Engineer: The target is an archaeal muconolactone isomerase domain-containing protein: MDFLVLMKLSEEGVGETVEENRNILEKLIIPSIEELEKMEKKNMVRGGFFEGQRSAAFIFSVSSGEELDDILAALPISAVFGMESIPIESIGDALERDRKALESLRKA

The starting binder is a nanobody, numbered sequentially rather than by an antibody scheme: QVQLQESGGGLVQPGGSLRLSCAASGYDFVSFSMNWVRQAPGEGREWVSGISRRGSATYYADSVKGRFTIARDNVKNTLYLLMDSLKSDDTAVYYCARGYFNKDGTAYLAYWGQGTQVTVSS

Computed backbone of the complex, before any changes:
Amino acid sequence: MDFLVLMKLSEEGVGETVEENRNILEKLIIPSIEELEKMEKKNMVRGGFFEGQRSAAFIFSVSSGEELDDILAALPISAVFGMESIPIESIGDALERDRKALESLRKA
Amino acid sequence: QVQLQESGGGLVQPGGSLRLSCAASGYDFVSFSMNWVRQAPGEGREWVSGISRRGSATYYADSVKGRFTIARDNVKNTLYLLMDSLKSDDTAVYYCARGYFNKDGTAYLAYWGQGTQVTVSS
């Protein structure tokens, strides 16, 4: 199953000092990116962080929404990035679904 | 401004039960994992339980596994902790928290409320 995951840095995730921002980067962001890189090498995720923005978009290929939810909860970046997941339907499946819906409306 | 308000604490006998609630506001609750943390008198804060954004993954400290149940209501922006089979060792102030908690109890950018007192005594 494929999911779009949108990540947006929360206002609370912007440190007030250089030291706080260093800790956020060292303890939360870099370890999370390292984990995402491992998943990318396994073809579990693709996408990236937006250039010049505090946001990211990834497509995760997982067995279930429950598996995805567990994966995202385990990422340290989840403390400072709000996350939304949206299931993805293939173009082909969307076309088949809507052709069937049109047939149903014609029979009504 | 993240605001978390805990409630539902009280005095209970050993073996009793309590349900804690936490009202969340000032941020997009459904976008973040949530936790319960407790602090006994004279002790540091101890991570108790965590729950994923959608509530499909739950995590518990070994000391509370099988006795406590974490849950969330993303429509009402409320976090819950159902505590069963309470022991005197569970006596603490319980905090609802947003943040990342390591296994060793280290917290990063955690936000929590004022807490609710749970007292287990005969």

What is the site like?

Analyst: It spans helices and strands. The binder's CDR1 loop meets target strand residues Phe81 to Met83, and CDR2 faces the target's acidic Glu66, Asp69 and Asp70. CDR3 reaches target Glu12, Lys27, Leu28, Pro76 and Ala79. All structures and binding outcomes here are computed, not measured.

Engineer: Binder Ser31 rests on target Gly82 and shares a backbone hydrogen bond with Met83. Is Ser31Ile a gain, a loss or neutral?

Analyst: A large predicted loss, with no reliable pose. A branched side chain may crowd the closely paired backbones.

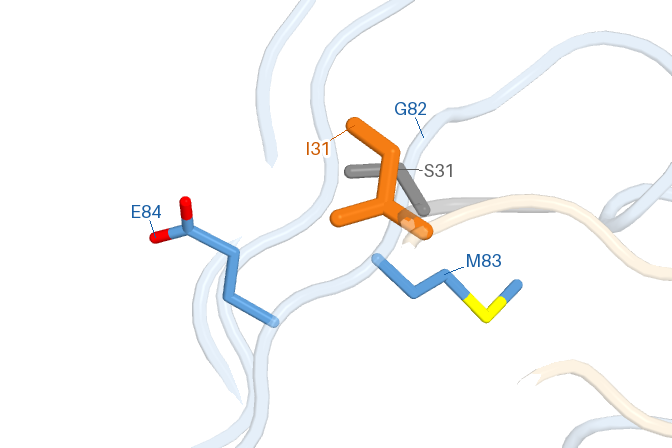
Ser31Ile is shown with the old side chain gray, the new one orange, and target Gly82, Met83 and Glu84 blue. Throughout, dashed lines are the polar contacts of just the one model drawn; the text follows the consensus of the predictions, so the two can differ.

Engineer: Is Ser31Trp, at that same strand contact, worth pursuing?

Analyst: No, predicted binding is far worse, and its placement is uncertain. This again suggests little room for bulk.

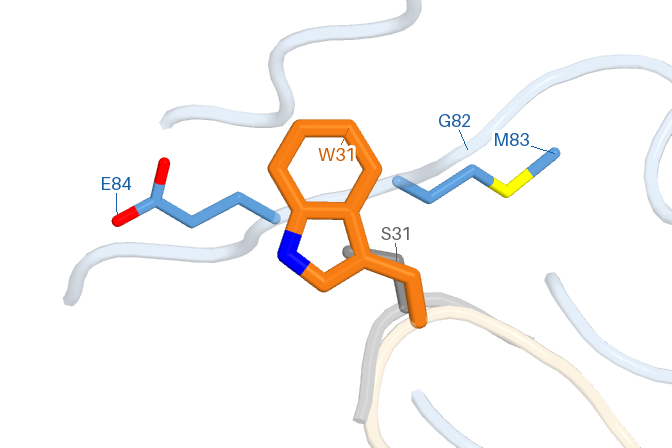
Ser31Trp is shown beside target Gly82, Met83 and Glu84.

Engineer: Binder Phe32 lies against target Ser10, Phe81 and Gly82. What does Phe32Ser do to the interaction?

Analyst: It is predicted to loosen it greatly. No dependable pose emerges, probably because serine cannot replace the ring's packing surface.

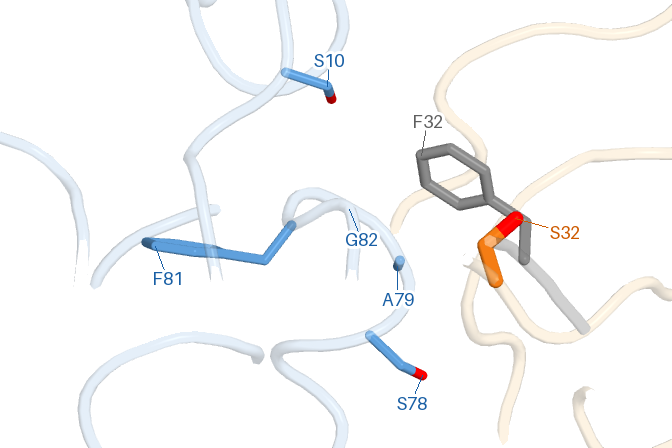
Phe32Ser appears with target Ser10, Phe81 and Gly82.

Engineer: Does Phe32Asn+Ala57Tyr make the binder stick better? It replaces that ring and an alanine touching target Asp70.

Analyst: No, modelled binding is much worse, with no clear docking. Lost aromatic packing, added bulk or both could be responsible.

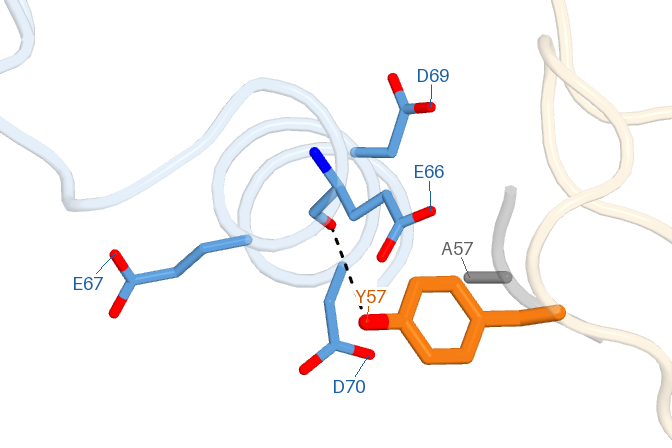
Ala57Tyr appears near target Glu66, Asp69 and Asp70.

Engineer: Binder Gly99 only grazes target Ala79. How would you label Gly99Leu?

Analyst: A large predicted loss, leaving the pose unresolved. The loop may need glycine's small size or backbone freedom.

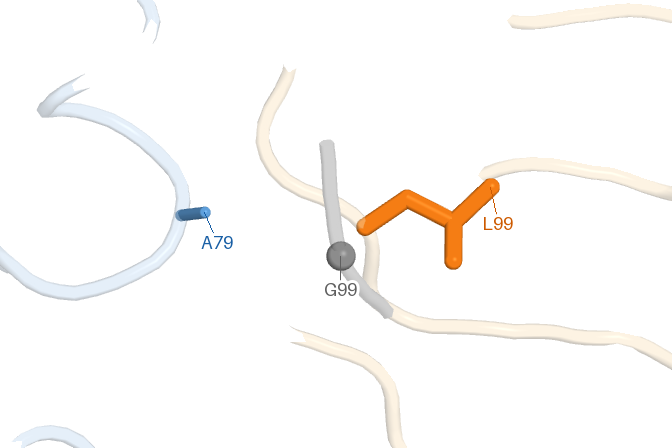
Gly99Leu is laid onto the earlier design's pose beside target Ala79.

Engineer: Binder Arg54 contacts target Gly65 and Asp69, while binder Tyr59 hydrogen-bonds to Asp70 and touches Ala73. Is Arg54His+Tyr59Asn worth pursuing?

Analyst: No, it is expected to bind far worse, and cannot be placed reliably. Both side chains shorten and may fall short of the target, but their effects cannot be separated.

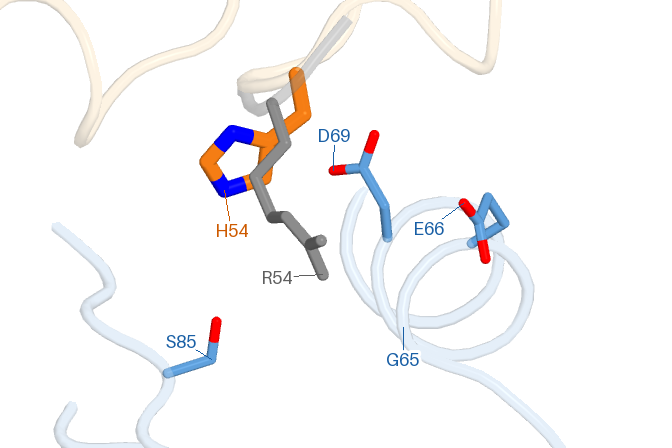
Arg54His is shown with target Gly65, Asp69 and Ser85.

Engineer: Binder Arg53 forms a salt bridge with target Asp69, hydrogen-bonds to Ser85 and touches Met83. What does Arg53Ile do?

Analyst: It tightens the predicted interaction, making this mutant the incumbent, the design to beat. Ile53 keeps only the Met83 contact. Binder Arg54 takes over bonding to Ser85, although it and binder Ser56 lose backbone bonds to Asp69. A hydrophobic side chain may suit the methionine better.

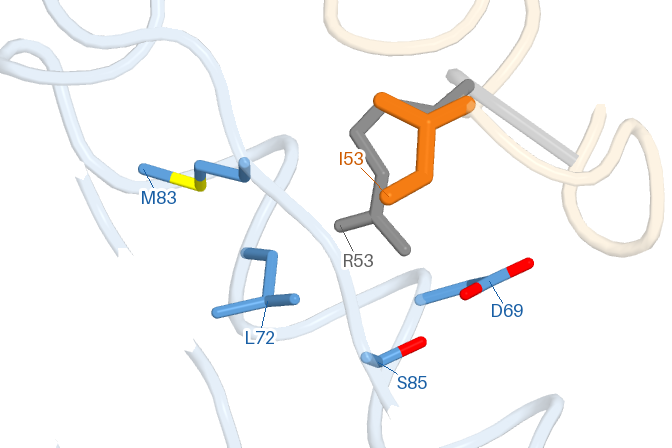
Arg53Ile appears among target Asp69, Leu72, Met83 and Ser85.

Engineer: Binder Arg54 now bonds to both backbone and side chain of target Ser85. Does Arg54Asn improve binding?

Analyst: No, predicted binding falls sharply, without a trustworthy pose. Asparagine is probably too short to reach Ser85.

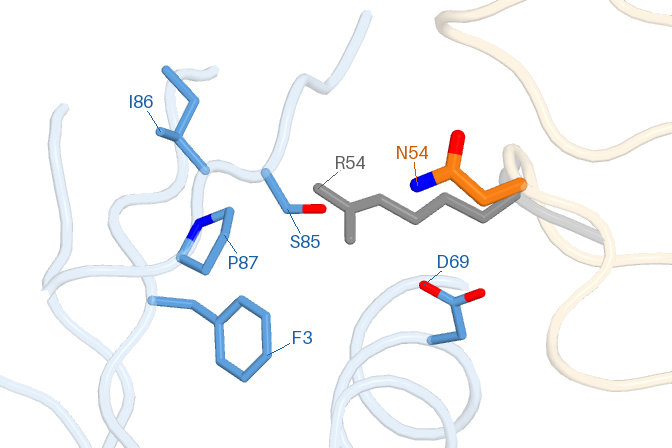
Arg54Asn is laid onto the earlier design's pose near target Asp69 and Ser85.

Engineer: Binder Ser56 and Tyr59 hydrogen-bond to target Asp69 and Asp70, respectively. Is Ser56Ala+Tyr59Phe a gain, a loss or neutral?

Analyst: A predicted loss. Ala56 merely brushes the target, while Phe59 rests on Asp70 and Ala73. Binder Arg54 gains a salt bridge to Asp69 but loses some Ser85 contact. Removing two hydroxyls that bond to carboxylates is the likely cost.

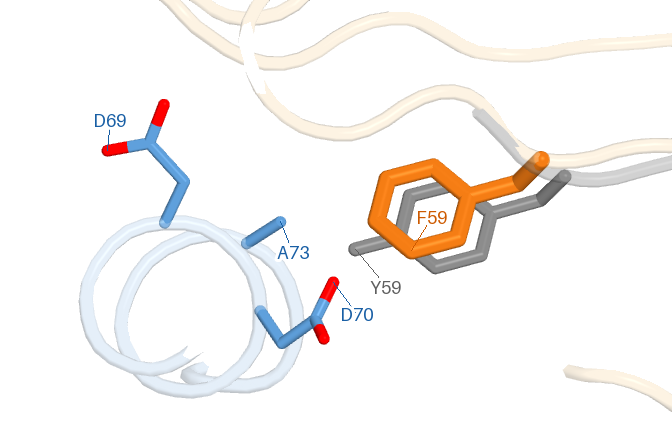
Tyr59Phe is shown beside target Asp69, Asp70 and Ala73.

Engineer: Binder Ala57 now skims target Asp69 and Asp70. Binder Tyr100 covers target Ala74 to Pro76 and bonds to Ala74's backbone. Is Ala57Glu+Tyr100Ala worth pursuing?

Analyst: No, its computed binding is worse. Glu57 sits near the like charges of target Glu66 and Asp70, and Ala100 keeps only Pro76. Repulsion and lost packing could both contribute.

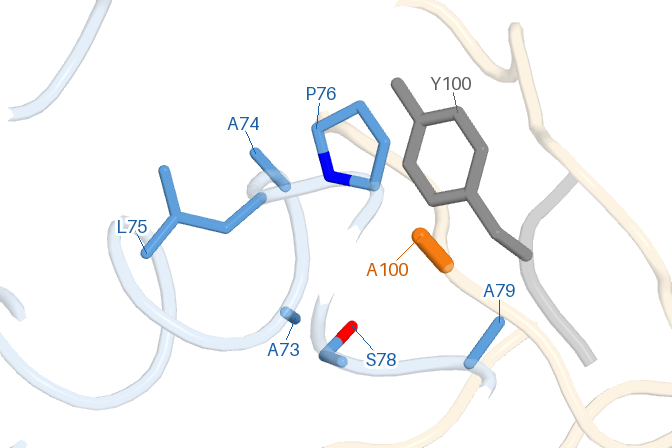
Tyr100Ala appears with target Ala74, Leu75 and Pro76.

Engineer: What does Ala57Tyr do alone, where alanine skims those aspartates?

Analyst: It greatly loosens the modelled interaction, and no convincing pose remains. The ring probably cannot fit against the helix.

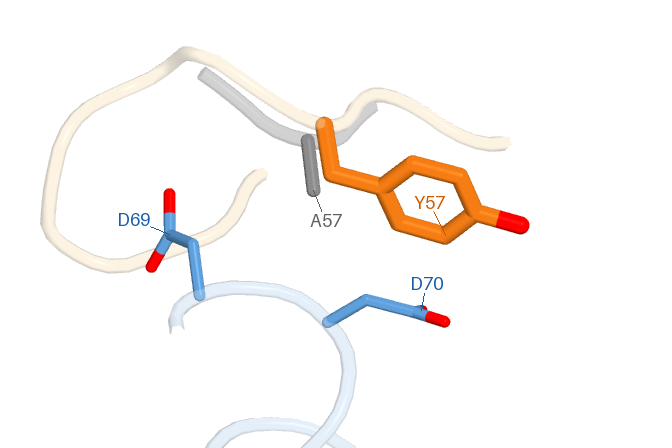
Ala57Tyr is shown beside target Asp69 and Asp70.

Engineer: Binder Ser31 and Phe32 together hold target Phe81 to Met83. Does Ser31Ile+Phe32Asn stick better?

Analyst: No, predicted binding is far worse, with the docking uncertain. That fits the earlier signs of crowding at 31 and a need for the ring at 32.

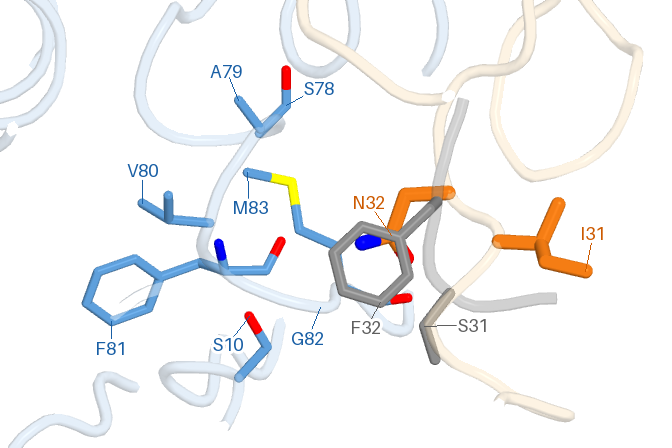
Ser31Ile+Phe32Asn is laid onto the earlier design's pose beside target Phe81, Gly82 and Met83.

Engineer: How would you label Arg54Ser, which replaces the arginine bonded to target Ser85?

Analyst: A large predicted loss. Ser54 hydrogen-bonds to target Asp69 but gives up Ser85, again suggesting that reach matters.

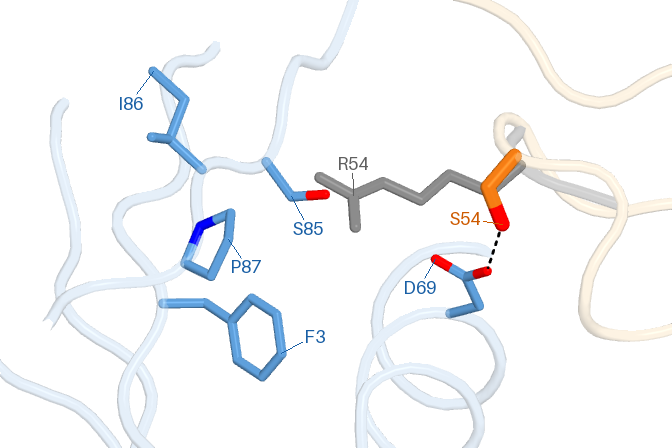
Arg54Ser appears with target Asp69 and Ser85.

Engineer: Binder Ile53 touches target Met83, and binder Tyr111 touches target Glu12. Is Ile53Tyr+Tyr111Ser worth pursuing?

Analyst: Not for binding, which is predicted to stay about the same, so the incumbent stands. Tyr53 contacts target Asp69, Leu72 and Met83 and bonds to Ser85, while Ser111 hardly reaches Glu12. A gain and a loss may cancel.

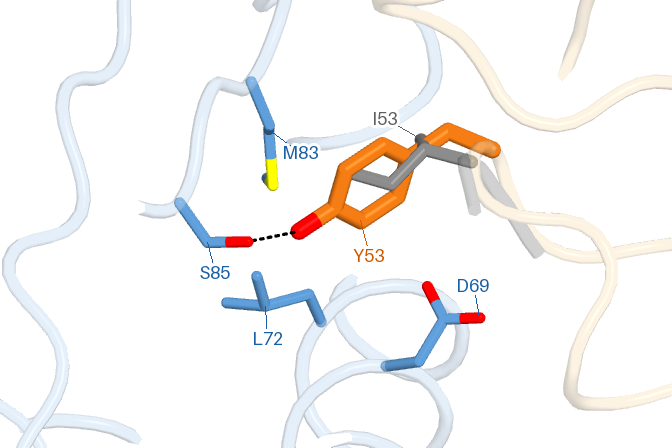
Ile53Tyr is shown among target Asp69, Leu72, Met83 and Ser85.

Engineer: Back at the arginine holding target Ser85, what does Arg54Tyr do?

Analyst: Nothing notable; the predicted interaction holds, and the incumbent stays. Tyr54 lies against target Asp69 and Ser85 and bonds to Ser85's backbone. Length and hydrogen bonding seem to matter more than positive charge.

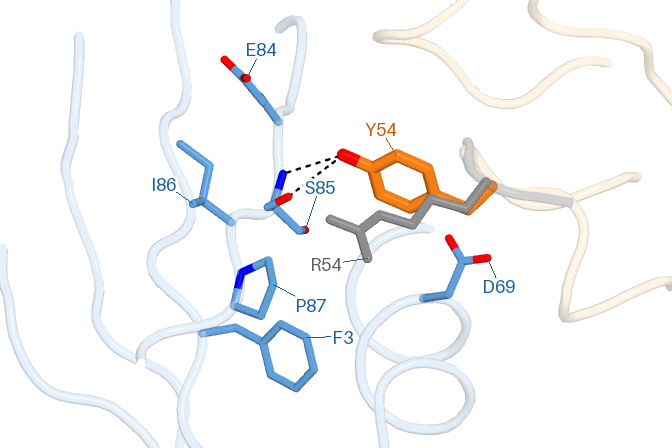
Arg54Tyr appears beside target Asp69 and Ser85.

Engineer: Binder Ser33 has only a glancing contact with target Ala73. Does Ser33Pro help the binder stick?

Analyst: Yes, predicted binding improves, and the change joins the incumbent. Pro33 nestles against target Ala73 and Ser78, and the backbones of binder residues 53 to 55 gain hydrogen bonds to Asp69. Proline may fill a small gap and steady the loops.

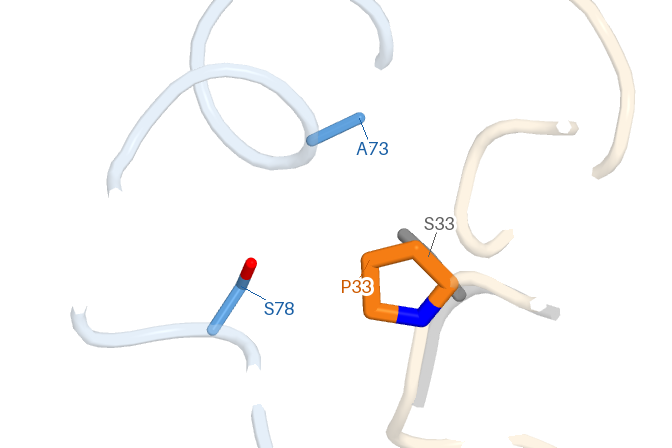
Ser33Pro is shown with target Ala73 and Ser78.

Engineer: Binder Thr106 has no lasting target contact, while binder Tyr108 leans on target Lys27 and Leu28. Is Thr106Glu+Tyr108Val a gain, a loss or neutral?

Analyst: A predicted gain, so both changes are kept. Val108 touches the same pair, and Glu106 still has no stable partner. The contacts do not explain the improvement, and neither change can be credited alone.

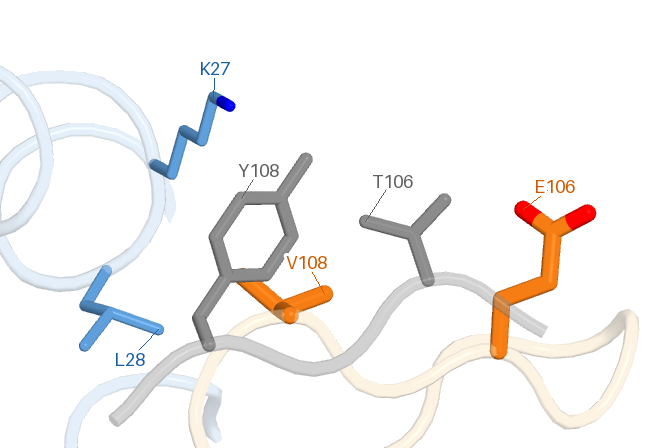
Thr106Glu+Tyr108Val appears with target Lys27 and Leu28.

Engineer: Which design ranks best overall?

Analyst: Ser33Pro+Arg53Ile+Thr106Glu+Tyr108Val, with a confidently modelled interface and far better predicted binding than the start. Its sequence is: QVQLQESGGGLVQPGGSLRLSCAASGYDFVSFPMNWVRQAPGEGREWVSGISIRGSATYYADSVKGRFTIARDNVKNTLYLLMDSLKSDDTAVYYCARGYFNKDGEAVLAYWGQGTQVTVSS

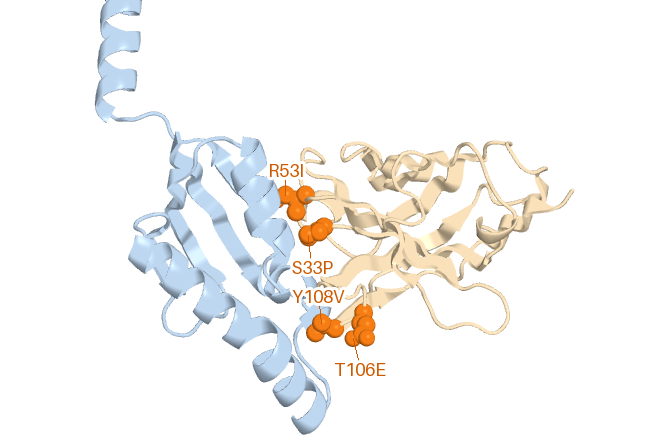
The final complex shows the target pale blue and the binder pale orange, with side chains that differ from the start as orange spheres.

Engineer: What does this target want from a binder?

Analyst: Along the target strand, the predictions favor the binder's small Ser31 and aromatic Phe32, with Pro33 packed against target Ala73 and Ser78.

In CDR2 they favor hydrophobic Ile53 against target Met83, and a long hydrogen-bonding residue at 54, arginine or tyrosine, reaching target Ser85. Target Asp69 and Asp70 appear well served by the loop's backbone and the hydroxyls of binder Ser56 and Tyr59, with a small Ala57 between them.

In CDR3 they favor Gly99 and probably Tyr100, with Glu106 and Val108 supported only as a pair. Binder Arg98 and Tyr111 hold target Glu12, though their individual worth is unknown.

The predictions argue against bulk at binder positions 31, 57 and 99, short side chains at 54, losing the ring at 32 and, more tentatively, negative charge facing the acidic helix.